Designing a minibinder against a Coriobacteriia cupin

How do you hold on to a protein surface that mixes charge with grease? This site on a cupin from Coriobacteriia sets a glutamate-rich loop beside aromatic and aliphatic side chains, and a binder must pay for any water it strips from the charged groups.

Here is the target: MPLRNLPTDVATSLAQMIDIRPGQVSSMALTRNAGFDLTLLAFAPGESVSEEEYFGDVLYYLVEGAACVVLPEGRIVLEAGQVLRVPAHVEHAVEDAGGEGFKLLQLNAHE

And here is our starting minibinder, 81 residues long: MRLVDIMYVKVKDPKSGKLKTRTINIYYNEDVPGEKEGDGEYIVFFAGLPNYPKVRKTVHSKKEAYKFAQELENELLKLNQ

Here is the predicted structure of the unmutated complex.
């Protein structure tokens, strides 16, 4: 199965593919049937996803704005263009760090 | 385990009284393959709240997984009342 919601004949910015909607965390699945799961997310100002835990490793790539990844051992700020890996089974949260919302690409590995 | 889907639900945090976005995750167990697409062992996972326990539910089809996940989402939404 090909990836979904991605163009094949014109380069497109990830930031332009999803809109921030007031008071919401919005998501767009980019793949469901590949060897990994890829999700594009948009967080409204002050929004977060709390108490997350995944069975496999997670890679976060910050597309636009700034996010804070809250881990048991501390907080890590993620700015546009930066990546962070959260290991399997580690409970964490992803929060708006910049106060204006942000856009995030999330890859979930198999395990 | 392969992540099949992430469902996002706003749930009232009993400590703050504010709605917070949580996840309900659906996994497929590749080690117990089904006869065809959508069959096999699936797990529905929710990490829990102070007032709602962690959920790790095994079911035996994708359809059953989504049915259980939708029921779980409905239960969590009732906490917002």
């Amino acid at each position: 199965m090909p990836l979904r919601n991605l163009p094949t004949d014109v380069a497109t910015s990830l930031a332009q593919m999803i809109d921030i909607r007031p008071g919401q965390v919005s998501s767009m699945a980019l793949t469901r049937n590949a060897g990994f799961d890829l999700t594009l997310l948009a967080f409204a100002p002050g929004e977060s996803v709390s108490e997350e835990e995944y069975f496999g490793d997670v890679l976060y790539y910050l597309v636009e704005g700034a996010a804070c990844v809250v881990l048991p051992e501390g907080r890590i700020v993620l700015e546009a263009g930066q990546v962070l890996r959260v290991p399997a089974h580690v409970e964490h949260a992803v929060e708006d760090a910049g106060g204006e919302g942000f856009k995030l690409l999330q890859l979930n590995a198999h395990e | 385990m392969r992540l099949v889907d992430i469902m996002y639900v706003k749930v009232k945090d009993p400590k703050s009284g504010k709605l917070k976005t949580r996840t309900i995750n659906i996994y497929y167990n590749e080690d117990v393959p089904g006869e065809k697409e959508g069959d096999g062992e699936y797990i529905v996972f929710f990490a829990g709240l102070p007032n709602y326990p962690k959920v790790r539910k095994t079911v035996h089809s994708k359809k059953e997984a989504y049915k259980f996940a939708q029921e779980l989402e409905n239960e969590l939404l009732k906490l917002n009342q």

Every structure and effect I describe comes from a computational model, and real binding may differ. Each round edits the template, meaning the best binder so far. Edited residues always belong to the binder, and the partners they touch belong to the target.

We begin with I6T/Y27W. I6, on the binder's first strand, rests against the target's Y54; Y27, on the second, lies against F55 and hydrogen-bonds to its backbone. With this pair, predicted binding weakens sharply. T6 finds no lasting partner, and W27 touches Y54, F55 and N108 but lacks the hydrogen bond. The binder's N25 also loses its bond to the target's E53 backbone. Either edit could be responsible.

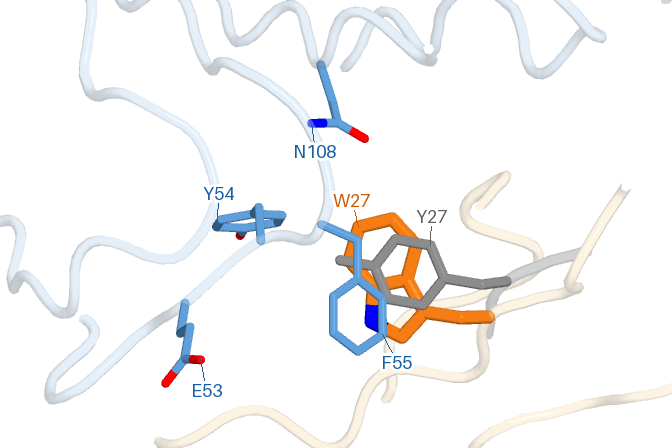
Y27W near the target's E53, Y54, F55 and N108, with the old side chain gray, the new one orange and target residues blue. Only one of the repeated predictions is pictured each time, with dashes for its possible hydrogen bonds; some don't hold up in repeat predictions, and the text doesn't count them.

Next is N25F, on the second strand, where the asparagine bonds to the E53 backbone and touches Y54. The binder with N25F is predicted to underperform the template by a wide margin. Phenylalanine still meets Y54, but its ring cannot donate that hydrogen bond, which is probably the cost.

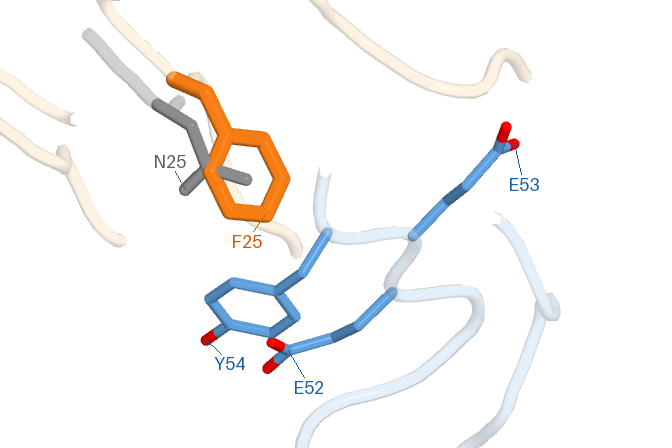
N25F beside the target's E52, E53 and Y54.

Now take I6L, replacing the isoleucine against Y54 with its isomer. Carrying it, the binder forms a weaker modelled interaction than the template does. Leucine still reaches Y54, while the binder's I43 slips off the target's F55. Isoleucine's branching may suit the strand better, though the contacts say little.

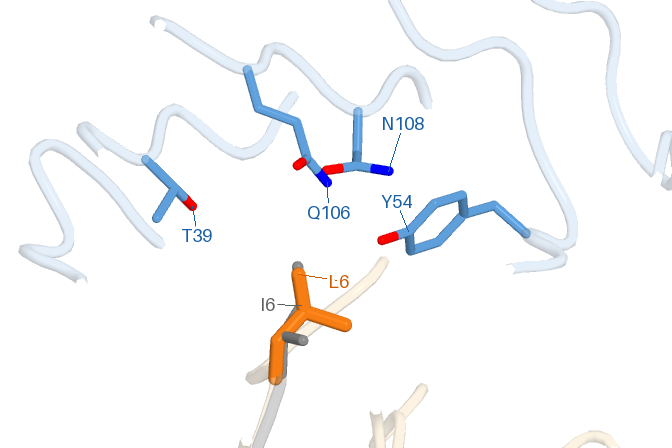
I6L with the target's T39, Y54, Q106 and N108.

Then comes D5E/I6Y/E30D. D5 forms a salt bridge with the target's R32, I6 touches Y54, and E30, in a loop, grazes H110. With these edits present, the binder's hold is expected to loosen. E5 keeps the bridge, Y6 keeps Y54 and adds a hydrogen bond to T39, and D30 has no stable partner. The binder's Y8 loses the target's S27, perhaps nudged by the bulkier neighbor, but we cannot single out a cause.

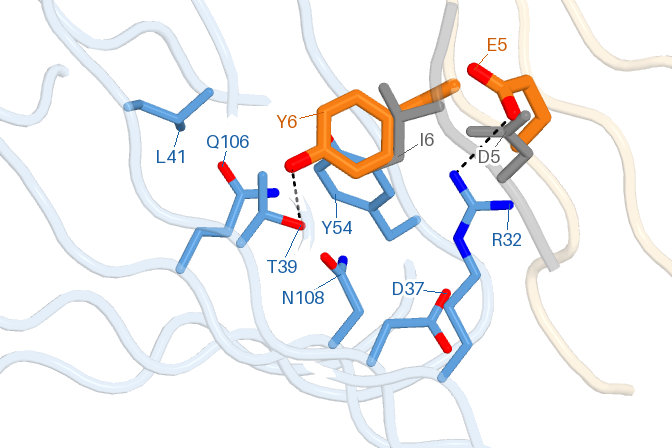
I6Y and D5E near the target's R32, D37, T39 and Y54.

Consider R2Y/N25Q. R2, on the first strand, lies against H110, and N25 has its bond to the E53 backbone and its contact with Y54. With this pair, predicted binding improves. Y2 spreads across N33, A34 and H110, while Q25 preserves both of asparagine's interactions. Nearby, the binder's R22 and T23 gain polar contacts with the target's E52. The broad ring and the longer amide may both help, and this becomes the template.

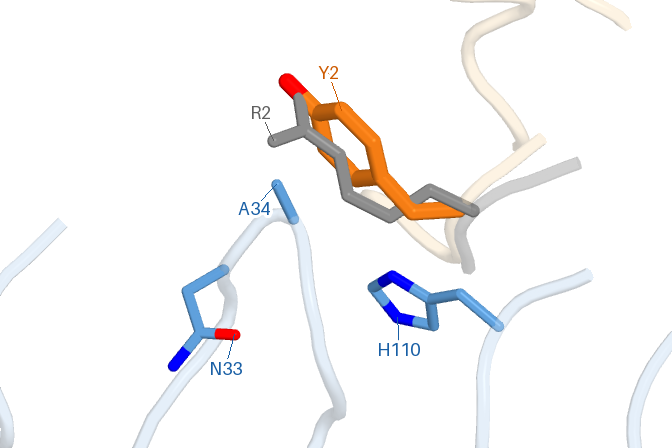
R2Y with the target's N33, A34 and H110.

We turn to Y28K/A47R/K62E. Neither Y28, on the second strand, nor K62, on the helix, has a regular partner, and A47, in a loop, only brushes E51 and E52. The edited binder is predicted to outbind the template. R47 lies along E52 and forms salt bridges with E53 and E91, E62 pairs with R32, and K28 stays unengaged. Complementary charge is the likely explanation, though the credit is shared. All three edits carry forward.

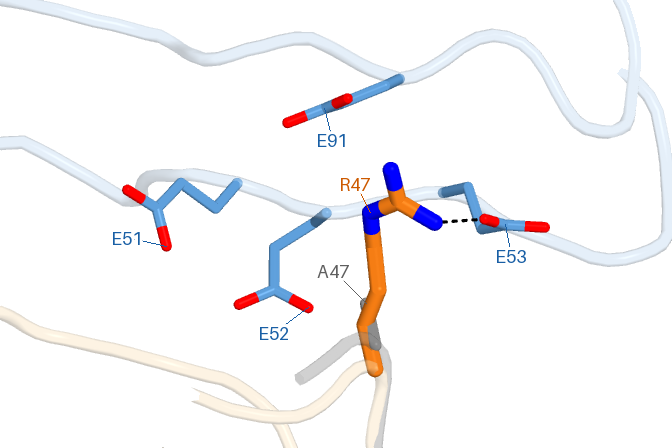
A47R among the target's E51, E52, E53 and E91.

What about Y8Q? This first-strand tyrosine covers the target's S27, L41 and V49. Carrying glutamine, the binder forms a much weaker modelled interaction. Q8 leaves those residues for V25, touching it and bonding to its backbone. A polar amide is presumably a poor occupant of this largely nonpolar patch.

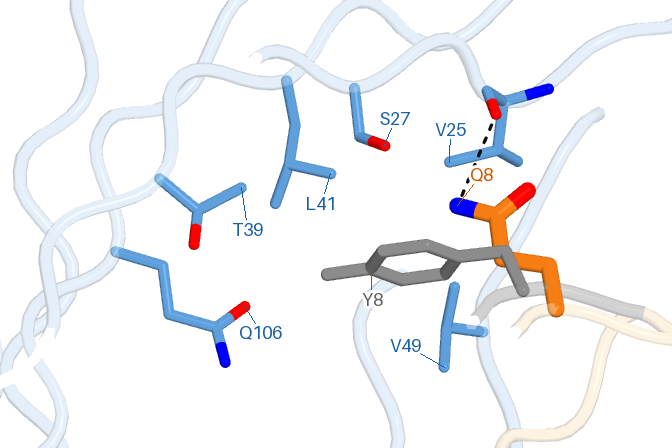
Y8Q near the target's V25, S27, L41 and V49.

Now we see E30D on its own. In the current template, E30 touches H110 and hydrogen-bonds to it. Provided aspartate is present, the binder's hold is expected to tighten. The contacts are the same, so they don't explain the gain; perhaps a shorter side chain gives up less freedom on binding. We keep D30. Notice that this edit appeared earlier in a losing combination, on a different template.

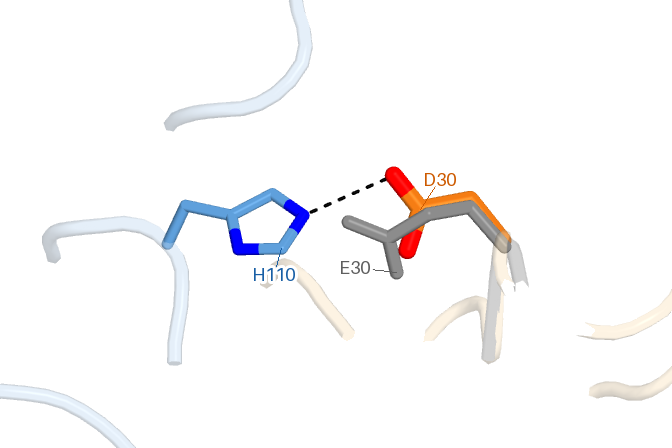
E30D beside the target's H110.

Next, L3F. This first-strand leucine nestles among D37, Y54 and N108. With L3F, predicted binding falls steeply. The ring retains D37 and N108 but loses Y54, and the binder's Y2 and D30 lose some packing against the target. Phenylalanine may be the wrong shape for the space.

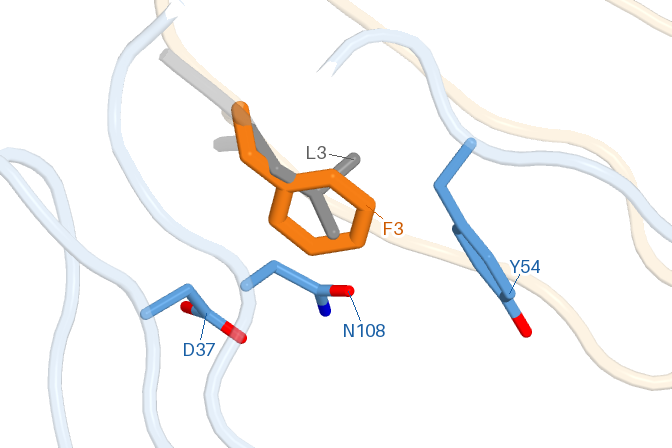
L3F among the target's D37, Y54 and N108.

L3P replaces the same leucine, with the same partners. This binder is predicted to underperform the template. Proline touches F36, D37, N108 and A109, but it too misses Y54, and the binder's D5 ends up near the like-charged D37 of the target. Both substitutions suggest that leucine's reach to Y54 matters.

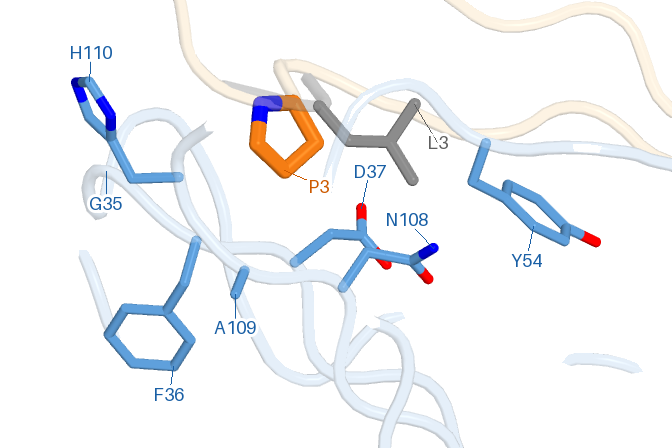
L3P near the target's F36, D37, Y54, N108 and A109.

Take R22H/R47A. R22, on the second strand, bonds to the backbone of S50 and E51 and forms salt bridges with E51 and E52; R47 pairs with E53 and E91. Carrying both edits, the binder makes a far weaker modelled interaction. H22 keeps the S50 bond but no salt bridge, and A47 hardly reaches the target. Removing so much positive charge opposite the glutamates probably explains it.

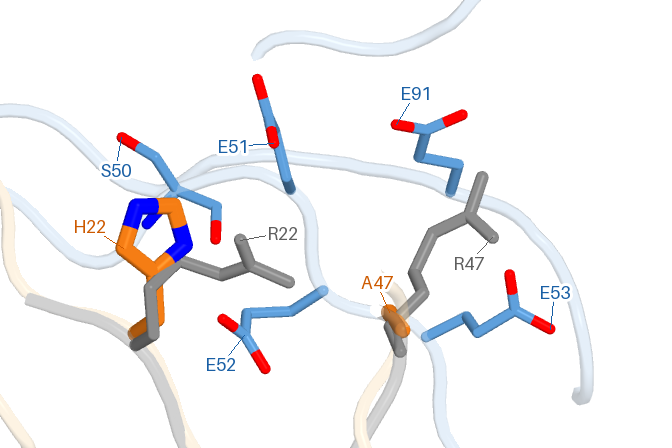
R22H and R47A facing the target's S50, E51, E52, E53 and E91.

Now L3F/T21L. L3 sits among D37, Y54 and N108, while T21, on the second strand, touches V25 and V49 and pairs backbone to backbone with S50. With these in place, the hold is expected to loosen greatly. L21 preserves threonine's contacts, and F3 gains H110 but again misses Y54. Since L3F alone does badly, we learn little about T21L.

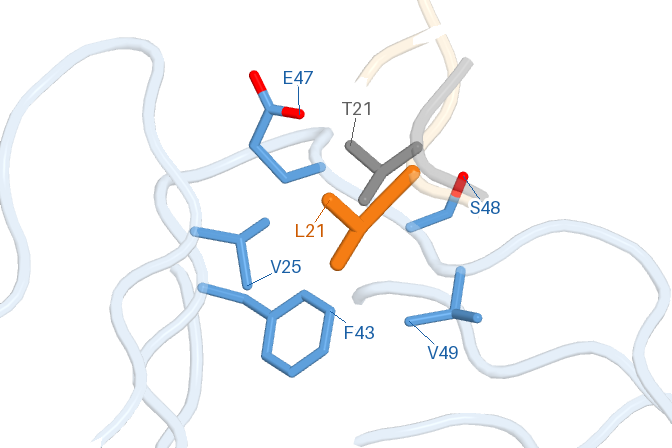
T21L near the target's V25, S48 and V49.

R47F changes only the arginine that bridges to E53 and E91. With it, predicted binding weakens. The ring lies against E51, E52, E53 and E91, so there is plenty of contact, but the salt bridges are gone. This suggests that position 47 needs charge as well as bulk.

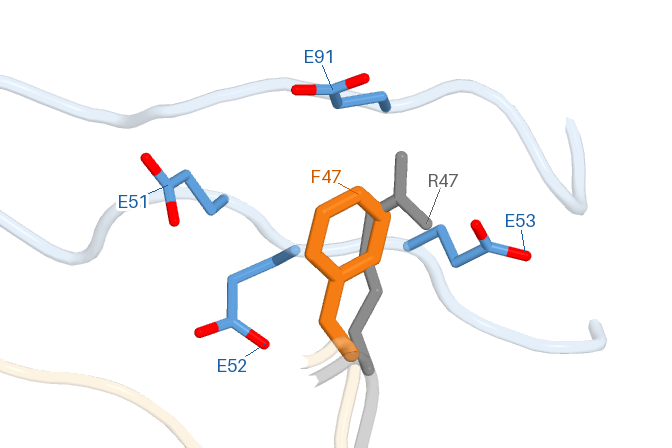
R47F among the target's E51, E52, E53 and E91.

Then V4P, at a first-strand valine that only skims N33 and D37. The binder with V4P is predicted to fall short of the template. Proline still grazes N33, and the contacts offer no clear explanation. Its constrained backbone and missing amide hydrogen may disturb the strand.

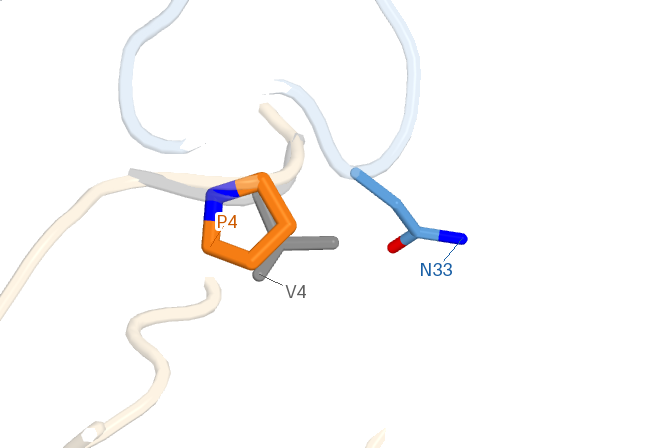
V4P beside the target's N33.

Consider M1Q/R22Y/D30V. M1 touches F55 and E111 and shares a backbone hydrogen bond with the latter, R22 grips S50 through E52, and D30 bonds to H110. Carrying all three, the binder forms a much weaker modelled interaction. Q1 retains only F55, Y22 merely rests on S50, and V30 disengages. Polar contacts vanish at every edited position, and each loss may contribute.

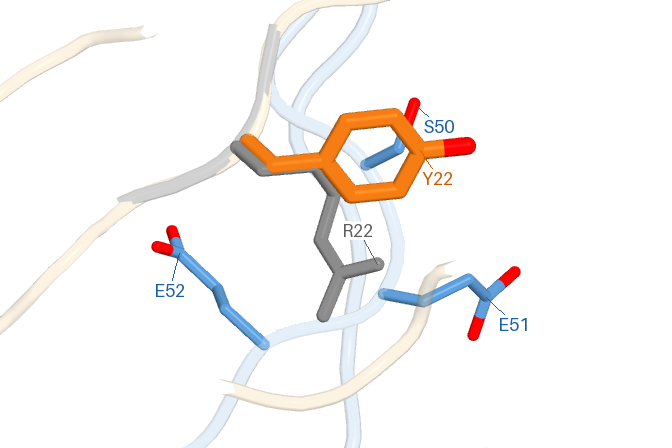
R22Y with the target's S50, E51 and E52.

Next is D30N/E37M/E62N. D30 bonds to H110, E37, in a loop, just brushes N33, and E62 pairs with R32. With these edits present, the hold is expected to loosen considerably. N30 makes only a glancing contact with H110, and M37 and N62 have no lasting partners. The binder's D5 picks up the target's R32, apparently without making up the difference. The lost acidic contacts are plausible causes, but we cannot separate them.

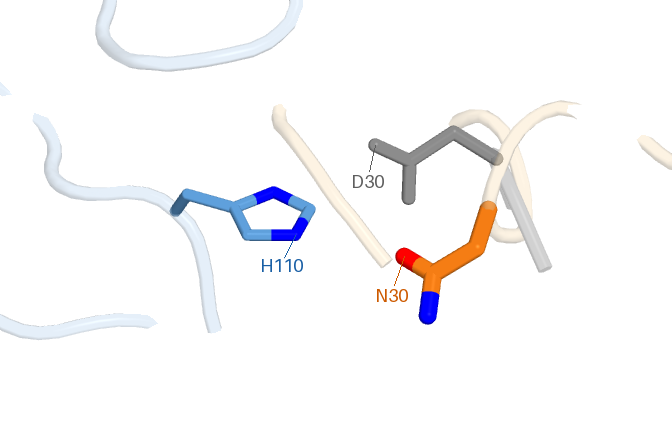
D30N beside the target's H110.

Now Y2R/Y8F/R22K. Y2 spans N33, G35 and H110, Y8 covers S27, L41 and V49, and R22 holds S50 through E52. With this set, predicted binding weakens. R2 keeps only H110, whereas F8 keeps all of tyrosine's partners. K22 retains the E51 backbone bond and the E52 bridge, but loses the S50 bond and the E51 bridge. That points tentatively to positions 2 and 22; lysine lacks arginine's broad array of hydrogen-bond donors.

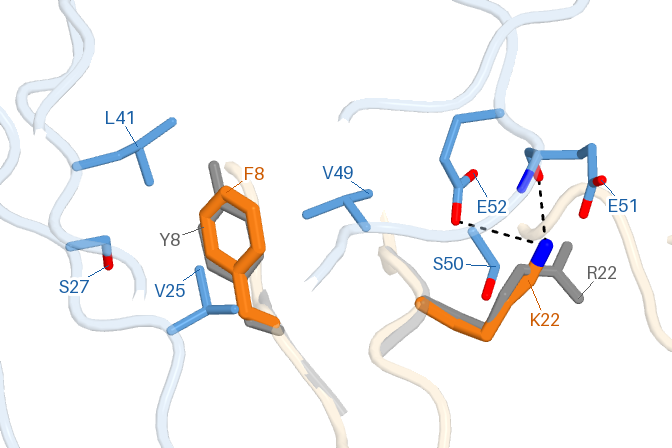
Y8F and R22K near the target's S27, L41, V49, S50, E51 and E52.

And Y8L replaces the tyrosine over S27, L41 and V49. This binder is predicted to roughly match the template, which stays as it is. Leucine gives up those partners and touches V25 instead. Glutamine makes a similar move and does far worse, so nonpolar character may matter more here than the exact contacts.

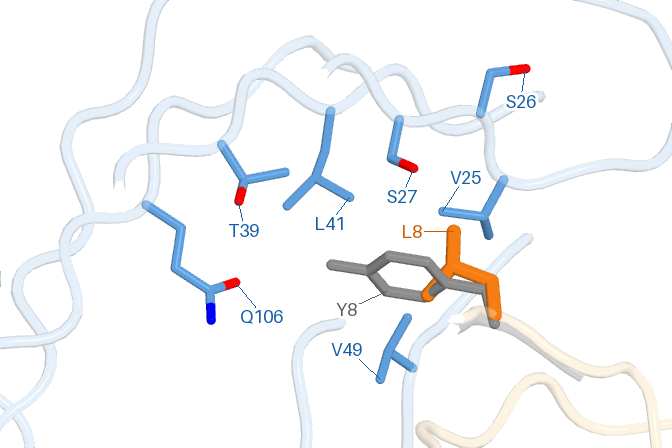
Y8L near the target's V25, S27, L41 and V49.

The best design therefore carries R2Y/N25Q/Y28K/E30D/A47R/K62E. Its predicted binding is far better than that of the starting design, and the model is confident about its interface.

Here is its sequence: MYLVDIMYVKVKDPKSGKLKTRTIQIYKNDDVPGEKEGDGEYIVFFRGLPNYPKVRKTVHSEKEAYKFAQELENELLKLNQ

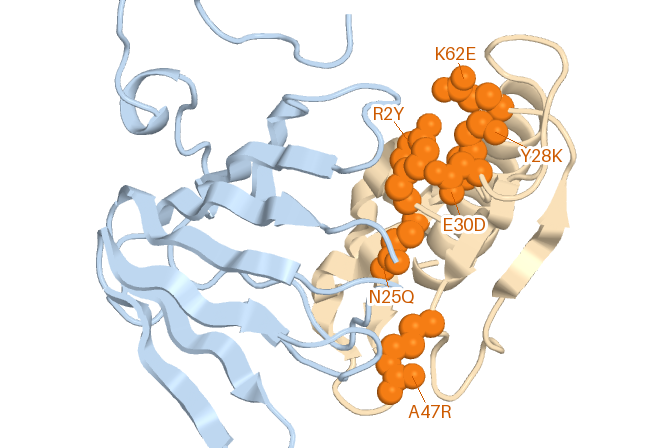
The final complex, with the target pale blue, the binder pale orange and side chains that differ from the start as orange spheres.

So what does this target want? The predictions favor a binder whose second strand follows the target's backbone from S50 to F55, hydrogen-bonding through T21, R22, Q25 and Y27, with an amide side chain at position 25. They favor arginines at binder positions 22 and 47, facing the target's E51, E52, E53 and E91. Elsewhere the preferred charge reverses, with the binder's D30 meeting H110 and its E62 meeting R32, although E62 is never tested alone.

On the binder's first strand, they favor leucine at position 3, reaching the target's Y54, and tyrosine or leucine at position 8, near the target's V25, L41 and V49. Tyrosine at position 2 also looks useful, with evidence only from combined edits. What they discourage is proline at positions 3 and 4, phenylalanine at 3, a polar amide at 8, and trading a hydrogen bond or salt bridge for a nonpolar ring at 25 or 47.